Redesigning a nanobody against a GyrI-like protein

The target is a GyrI-like domain-containing protein from Bacteroidota: MFSRIETLPEKKLLGKSKRMSFLNNTTRELWQWFQPRRPEIKNVVGTDLYSLEVYDDASFFKTFNPANEFNKWAAVEVSNFDHIPAELEKLIIPTGLYAVFIHKGPASEGKKTYEYIFYNWFTSSKYELDHRPHFAIMGPKYKAESPDSEEEIWIPVKKKA

The starting nanobody, numbered sequentially along its chain: QVQLQESGGGLVQAGGSLRLSCAASGRSVSELNVGWFRQAPGKEREFVAAVYAKDGSTYYADSVKGRFTISRDNAKNTVFLQMNSLKPEDTAVYYCAGVLATVAAAAAYGLYYWGKGTQVTVSS

Backbone model:
């Protein structure tokens, strides 16, 4: 469900990227690689996990082909980039405006929340997509497949002209 | 709500032709980006062709270019796939899928309206 409009200040993330598509989604493999390496990161800010999609350009959303590729990220927030463990990568979420949504329920039911976002919320909103990373924040209420699990979905937006 | 219903599948000899129809209800096809996908037994569903609402532009998978033509008929509220020079490897269940053109980002998240599929079998 829709929660709020929020301006997010710049965030520094460390994590791992993997090229994939929604048709050939390998997000599970990415997290299986990243989870055991999290203790190597020394300057973590908070306990939140970030699952991100970074698209090459805005034309990604103009095509009707689920095999089109994007960079998927598994990451955590860090205070600085002074120490970067081997094979980990930097990502910066730039300052910007977001529509924030709460997915309540099992993570596998996430499609229902994205249906609400794109078929209901955006249809009546004064906002349109902006070209910046899309992401989910898995915070303390995230419980995977538990029916009382919660996670935030952050969609980059700008006001319509 | 959008509903899509495929028809026109069947058995055809290699080199033959077949025309698939995707009839829409609940919305005009002029509001939709519509595509055809196919799935052979034991394979993943793959993209075949699409027609976009905004400018009527069309796109094809490399494997079907020059043989298949997608078209839209607003009066019949239907999208067609003309399949010529059919090969045994074209054998699959063909699915029509659509997304509202104003929310094309939904396609990137796999938020399609899907038909039930129609079987195409190409004999050698």
């Amino acid at each position: 469900m829709f929660s709020r409009i929020e301006t997010l200040p710049e965030k520094k993330l460390l994590g791992k990227s993997k090229r994939m598509s929604f048709l050939n989604n390998t997000t599970r493999e990415l997290w299986q690689w990243f989870q055991p390496r999290r203790p190597e990161i020394k300057n973590v800010v908070g306990t939140d996990l970030y699952s991100l999609e970074v698209y090459d350009d805005a034309s990604f959303f103009k095509t009707f082909n689920p095999a089109n590729e994007f960079n998927k990220w598994a990451a955590v927030e860090v205070s600085n980039f002074d120490h970067i463990p081997a094979e980990l990568e930097k990502l910066i979420i730039p300052t910007g405006l977001y529509a924030v949504f709460i997915h309540k329920g099992p993570a596998s039911e996430g499609k229902k929340t994205y249906e609400y976002i794109f078929y209901n919320w955006f249809t009546s909103s004064k906002y349109e997509l902006d070209h910046r990373p899309h992401f989910a924040i898995m915070g303390p209420k995230y419980k995977a497949e538990s029916p009382d699990s919660e996670e935030e979905i952050w969609i980059p937006v700008k006001k319509k002209a | 709500q959008v509903q899509l219903q495929e028809s026109g599948g069947g058995l055809v000899q290699a080199g033959g032709s077949l025309r698939l129809s995707c009839a829409a209800s609940g919305r005009s096809v002029s509001e939709l980006n519509v595509g055809w996908f196919r799935q052979a037994p034991g394979k993943e569903r793959e993209f075949v062709a699409a027609v976009y609402a905004k400018d009527g532009s069309t796109y094809y998978a490399d494997s079907v270019k020059g043989r298949f033509t997608i078209s839209r008929d607003n009066a019949k509220n239907t999208v067609f796939l003309q399949m010529n020079s059919l090969k045994p490897e074209d054998t699959a269940v063909y699915y029509c899928a659509g997304v509202l053109a104003t929310v094309a980002a939904a396609a990137a998240y796999g938020l399609y309206y899907w038909g039930k599929g129609t079987q195409v079998t190409v004999s050698s």

All structures and effects on binding here are a model's predictions, with no laboratory measurement behind them.

Step 1. The binder takes two changes, Y to V at position 52 in CDR2 and A to F at position 97 in CDR3. Y52 lies against the target's T63 and F64 and hydrogen-bonds to the F64 backbone, while A97 only grazes F64. The pair is predicted to be tolerated, scoring about level with the start, which remains the current lead. V52 makes no lasting contact, F97 settles against the target's F64 and P66, and the binder's F37 loses F64. A gain at one position may be offsetting a loss at the other.

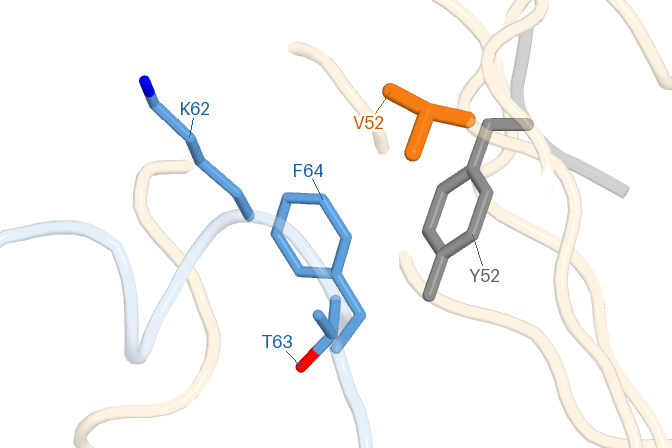
Y to V at position 52 beside the target's K62, T63 and F64, with the old side chain in gray, the new one in orange and target residues in blue. Each close-up shows one of several predicted models, with close polar atoms joined by dashes; the text goes by what most predictions agree on, which may be fewer bonds.

Step 2. In CDR3, G goes to E at position 110 and Y to L at position 113. The G110 backbone hydrogen-bonds to the target's K111, and Y113 rests on the target's Y119. This variant scores below the current lead and is dropped. The model cannot place it on the target with confidence, so there are no new contacts to read. Glycine allows backbone shapes that glutamate resists, and leucine gives up an aromatic ring, so either change could be responsible.

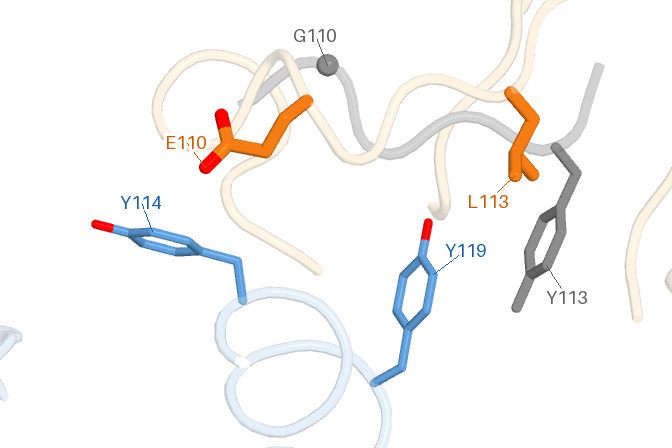
G to E at position 110 and Y to L at position 113, with the target's Y114 and Y119.

Step 3. The change is A to P at position 108, where the CDR3 alanine touches the target's F60 and F61. Proline is predicted to be advantageous, and this design becomes the current lead. P108 sits among the target's F22, F61 and F118. Nearby, the binder's V103 trades Y119 for F122, A104 picks up F61, and A105 lets go of F61 and F118. The framework residue E44 also gains a hydrogen bond to the target's N24. Proline's nonpolar ring probably suits this aromatic patch, and its restricted backbone may steady the loop.

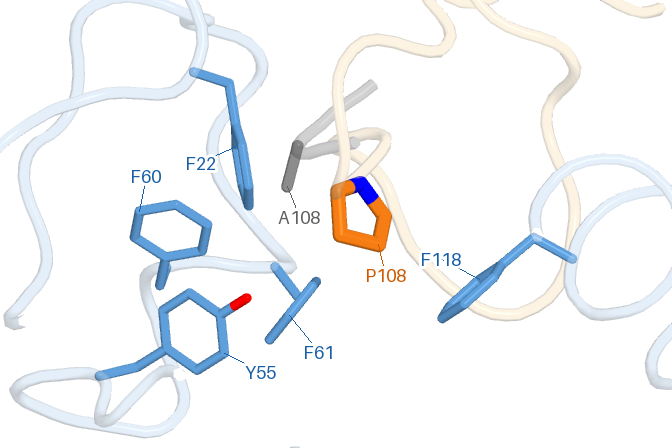
A to P at position 108, with the target's F22, Y55, F60, F61 and F118.

Step 4. Next comes A to Y at position 104, a CDR3 residue whose only contact is the target's F61. The variant scores above the current lead and replaces it. Y104 reaches across the target's F61, F118, F122 and L129 and hydrogen-bonds to the L129 backbone. The binder's P108 adds the target's Y114, though V103, Y109 and Y113 lose contact with F122, F22 and Y119, respectively. Tyrosine seems to fill a hydrophobic space that alanine left open, with a polar partner waiting for its hydroxyl.

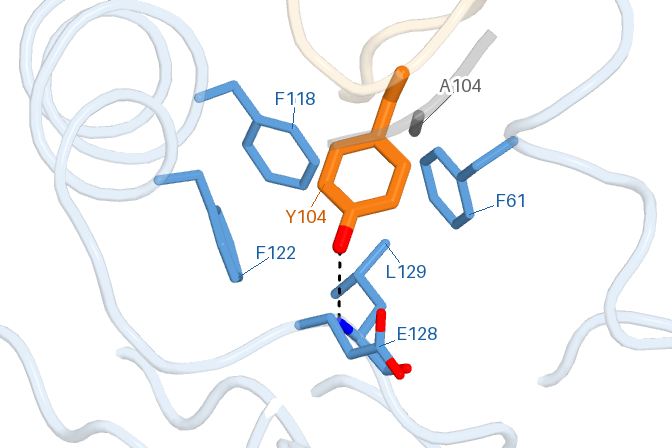
A to Y at position 104, with the target's F61, F118, F122, E128 and L129.

Step 5. In CDR1, V becomes I at position 34, which just brushes the target's F64. The prediction is essentially unchanged, and the current lead stays. I34 is as marginal a contact as the valine, so the extra carbon apparently finds nothing useful to touch.

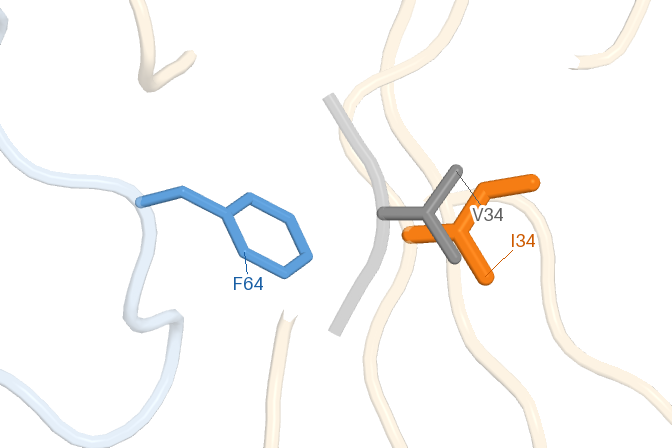
V to I at position 34, near the target's F64.

Step 6. Its CDR1 neighbor goes from G to D at position 35. The glycine likewise has only glancing contact with the target's F64. Aspartate is predicted to be severely damaging and is discarded. No reliable bound arrangement emerges, which leaves the cause open. One possibility is that the missing side chain makes room for F64 or the binder's own CDR3, and a carboxylate would both crowd that space and bury a charge.

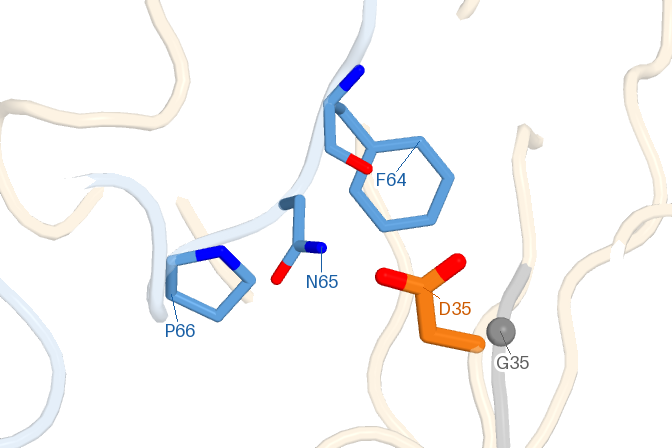
G to D at position 35, with the target's F64, N65 and P66.

Step 7. This step changes Y to I at position 52, where the binder's tyrosine leans on the target's F64 and hydrogen-bonds to its backbone. The result scores below the current lead, so tyrosine stays. I52 hardly reaches F64, and the binder's Y109 regains the target's F22. Isoleucine has no side-chain hydrogen-bond donor, which is a likely cost. Valine lacks one too, hinting that F97 was compensating in step 1.

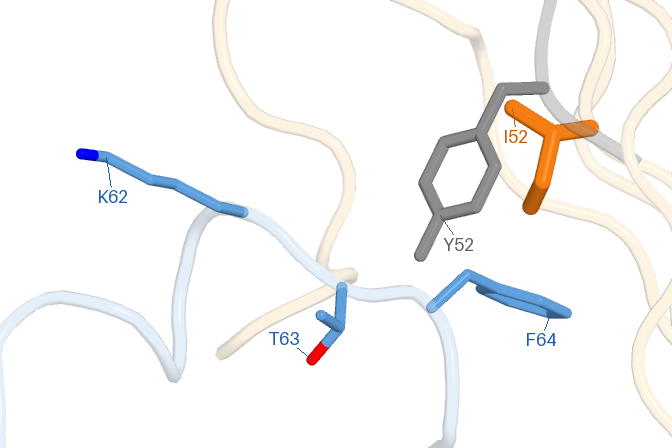
Y to I at position 52, with the target's K62, T63 and F64.

Step 8. Two CDR3 changes arrive together, A to F at position 106 and L to D at position 111. A106 touches the target's F61 and shares a backbone hydrogen bond with it. The binder's L111 lies against the target's K111, Y114, E115 and Y119, with a backbone hydrogen bond to Y119. The pair scores far above the current lead, and both changes are carried forward. F106 nestles against the target's F22, F60, F61 and the stretch from T63 to P66. D111 forms a salt bridge with the target's K111 and a backbone hydrogen bond to E115, although it also sits near E115's negative charge. The binder's A105 gains F64 and A107 gains E115 and F118, while A50 loses F64 and L100 loses Y119. Filling an aromatic hollow and pairing with a lysine could both help, and this step cannot divide the credit.

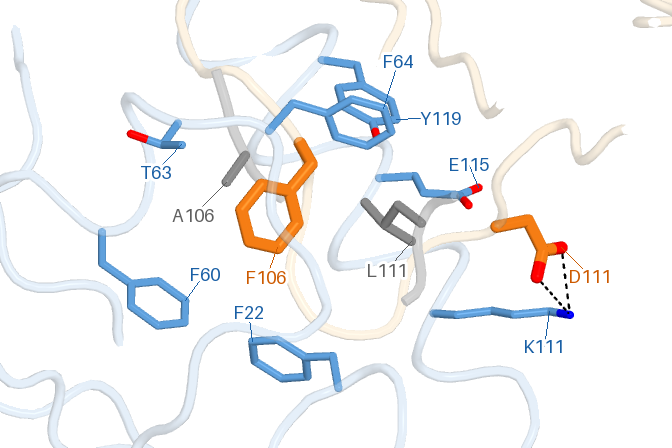
A to F at position 106 and L to D at position 111, with the target's F22, F60, T63, F64, K111, E115 and Y119.

Step 9. CDR3 now changes from Y to R at position 109. The tyrosine contacts the target's F22, E53, K111 and Y114 and hydrogen-bonds to E53 and K72. Arginine is predicted to be tolerated, with no clear gain, and is not kept. R109 retains F22, K111 and Y114 and makes a salt bridge with E53, but brings a positive charge close to K72. The binder's Y112 also picks up the target's L23. The attraction and repulsion may roughly cancel.

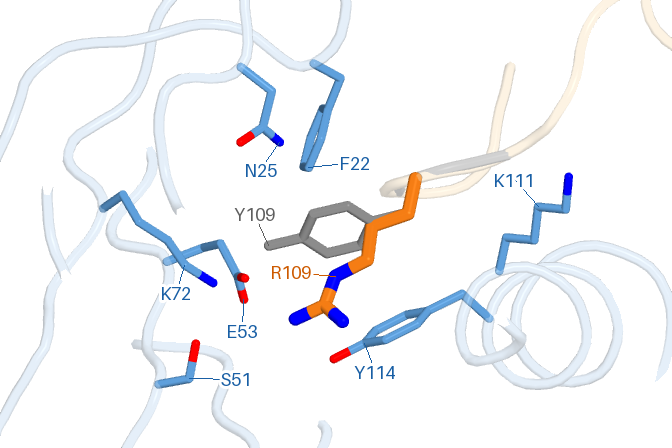
Y to R at position 109, with the target's F22, N25, E53, K72, K111 and Y114.

Step 10. The same tyrosine, with its hydrogen bonds to the target's E53 and K72, changes from Y to N at position 109. The variant scores about even with the current lead, which stands. N109 keeps only F22 from the old contacts and finds a hydrogen bond to the target's N25. With such different side chains faring alike, this position seems flexible about which polar partner it takes.

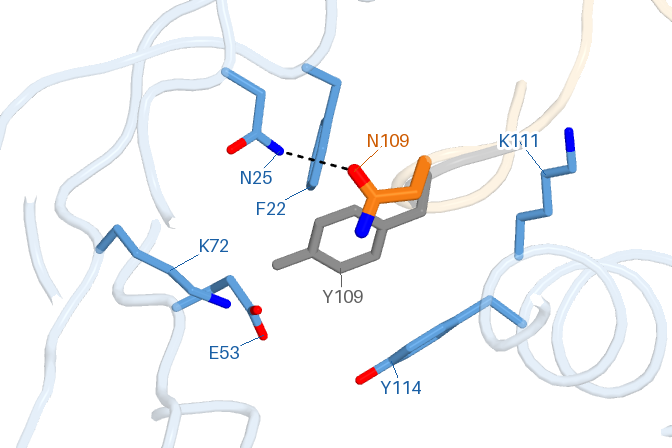
Y to N at position 109, with the target's F22, N25, E53, K72, K111 and Y114.

Step 11. Near the start of CDR3, A goes to W at position 97 and V to L at position 99. Both old residues touch the target's F64, and V99 also reaches Y119. Together the changes are predicted to be damaging, and neither is kept. W97 meets the target's N65 and P66, while L99 holds F64 alone. The binder's F37, V103 and W114 gain the target's A67, F122 and P66, respectively. However, the binder's F106 loses T63 and P66, and A107 loses its backbone hydrogen bond to Y119. The added bulk may be nudging CDR3 out of its seat.

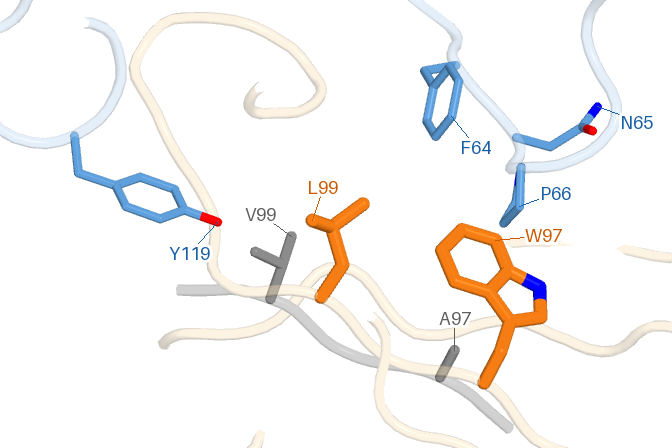
A to W at position 97 and V to L at position 99, with the target's F64, N65, P66 and Y119.

Step 12. Back in CDR2, the change is Y to H at position 52. The tyrosine here touches the target's T63 and F64 and hydrogen-bonds to the F64 backbone. Histidine is predicted to be strongly advantageous, giving a new current lead. H52 keeps T63 and the hydrogen bond but no longer presses on F64, and the binder's F37 gains the target's A67. These small shifts do not explain so large a gain. A shorter ring may make the same bond with less strain, an option that valine and isoleucine lack.

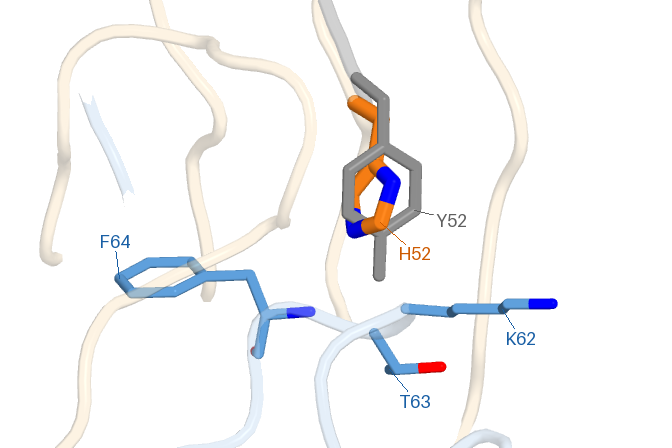
Y to H at position 52, with the target's K62, T63 and F64.

Step 13. The binder goes from Y to T at position 104, where tyrosine spans the target's F61, F118, F122 and L129 and bonds to the L129 backbone. Threonine scores below the current lead and is set aside. T104 reaches only F61 and F118. The binder's L100 and T102 gain hydrogen bonds to the target's Y119 and F118, respectively, while V99 loses Y119, F106 loses T63 and A107 loses E115. Threonine has a hydroxyl, but is probably too short to fill the space or reach L129.

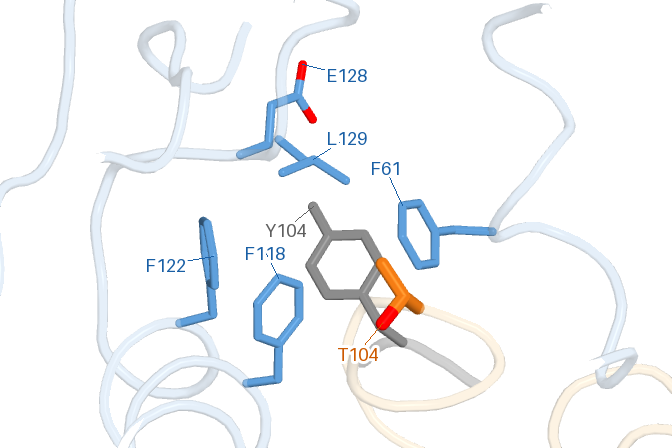
Y to T at position 104, with the target's F61, F118, F122, E128 and L129.

Step 14. Another change at that site, Y to I at position 104, replaces the same ring and its bond to the target's L129. It is predicted to be damaging, so the current lead keeps tyrosine. I104 touches all the same target residues but cannot make the hydrogen bond. The binder's F37 shifts from A67 to F64, V103 loses T123 and F106 loses T63. Hydrophobic contact alone appears insufficient to match tyrosine, whose flat ring and distant hydroxyl may both matter.

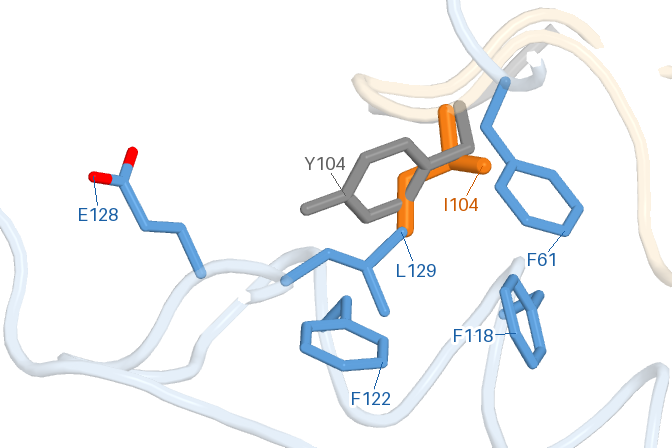
Y to I at position 104, with the target's F61, F118, F122, E128 and L129.

Step 15. In CDR3, D becomes S at position 111. The aspartate forms a salt bridge with the target's K111 and a backbone hydrogen bond to the similarly charged E115. Serine is predicted to be tolerated, scoring much like the current lead without displacing it. S111 hydrogen-bonds to the target's K111 and keeps the backbone bond to E115, while the binder's R45 gains a backbone bond to the target's N24. The salt bridge looks dispensable, perhaps because removing the charge also relieves repulsion from E115.

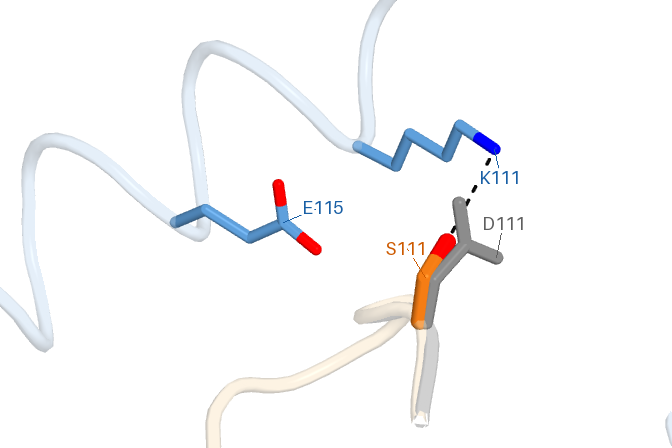
D to S at position 111, with the target's K111 and E115.

Step 16. This step combines A to R at position 105 with D to L at position 111. The binder's A105 shares a backbone hydrogen bond with the target's F61 and fits against K62, T63 and F64, while D111 pairs with the target's K111 and bonds to E115. The variant scores far below the current lead and is dropped. The model finds no convincing way to dock it. Arginine may be too large, or poorly placed beside the positive K62. Leucine occupied position 111 in earlier leads, but it may not suit the loop as it now sits, so neither change can be singled out.

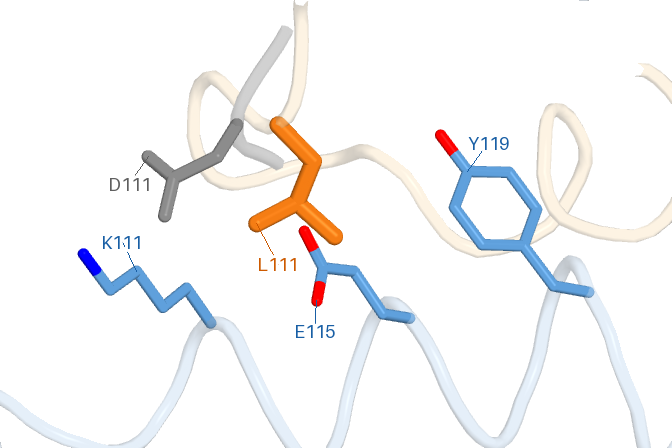
D to L at position 111 near the target's K111, E115 and Y119, with the variant overlaid on the earlier design's pose.

The best design overall is the lead from step 12, which has a confidently modelled interface and scores far above the start. It carries Y to H at position 52, A to Y at position 104, A to F at position 106, A to P at position 108 and L to D at position 111.

Its sequence is: QVQLQESGGGLVQAGGSLRLSCAASGRSVSELNVGWFRQAPGKEREFVAAVHAKDGSTYYADSVKGRFTISRDNAKNTVFLQMNSLKPEDTAVYYCAGVLATVYAFAPYGDYYWGKGTQVTVSS

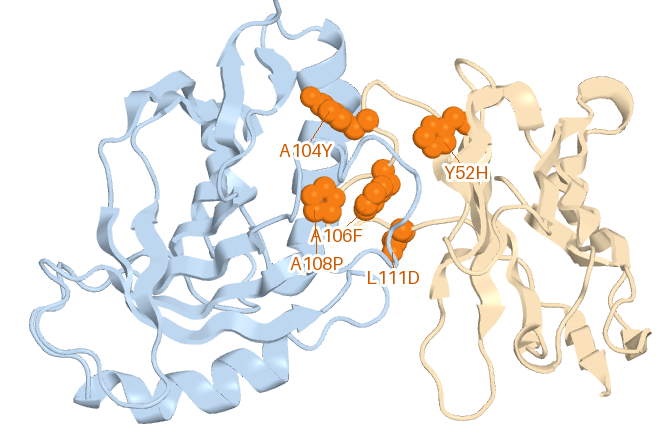
The final complex, with the target in pale blue, the binder in pale orange and the side chains that differ from the start as orange spheres.

What this target wants, according to the predictions, is a CDR3 that fits ring-shaped side chains between its F60 to P66 loop and the helical face bearing Y114, F118, Y119 and F122. On the binder, they favor tyrosine at 104, reaching the target's L129 backbone, and proline at 108, against the target's F22, F61 and F118. Phenylalanine at 106 fills the loop's hollow, though its benefit is seen only together with aspartate at 111. In CDR2, position 52 does best with histidine, a compact hydrogen-bond partner for the target's F64 backbone.

The polar positions allow more choice. Tyrosine, arginine and asparagine fare alike at binder position 109, as do aspartate and serine at 111, facing the target's lysine. The predictions argue against aspartate at 35, isoleucine at 52, and threonine or isoleucine at 104. They also disfavor tryptophan at 97 with leucine at 99, glutamate at 110 with leucine at 113, and arginine at 105 with leucine at 111, although each of those warnings applies only to the pair.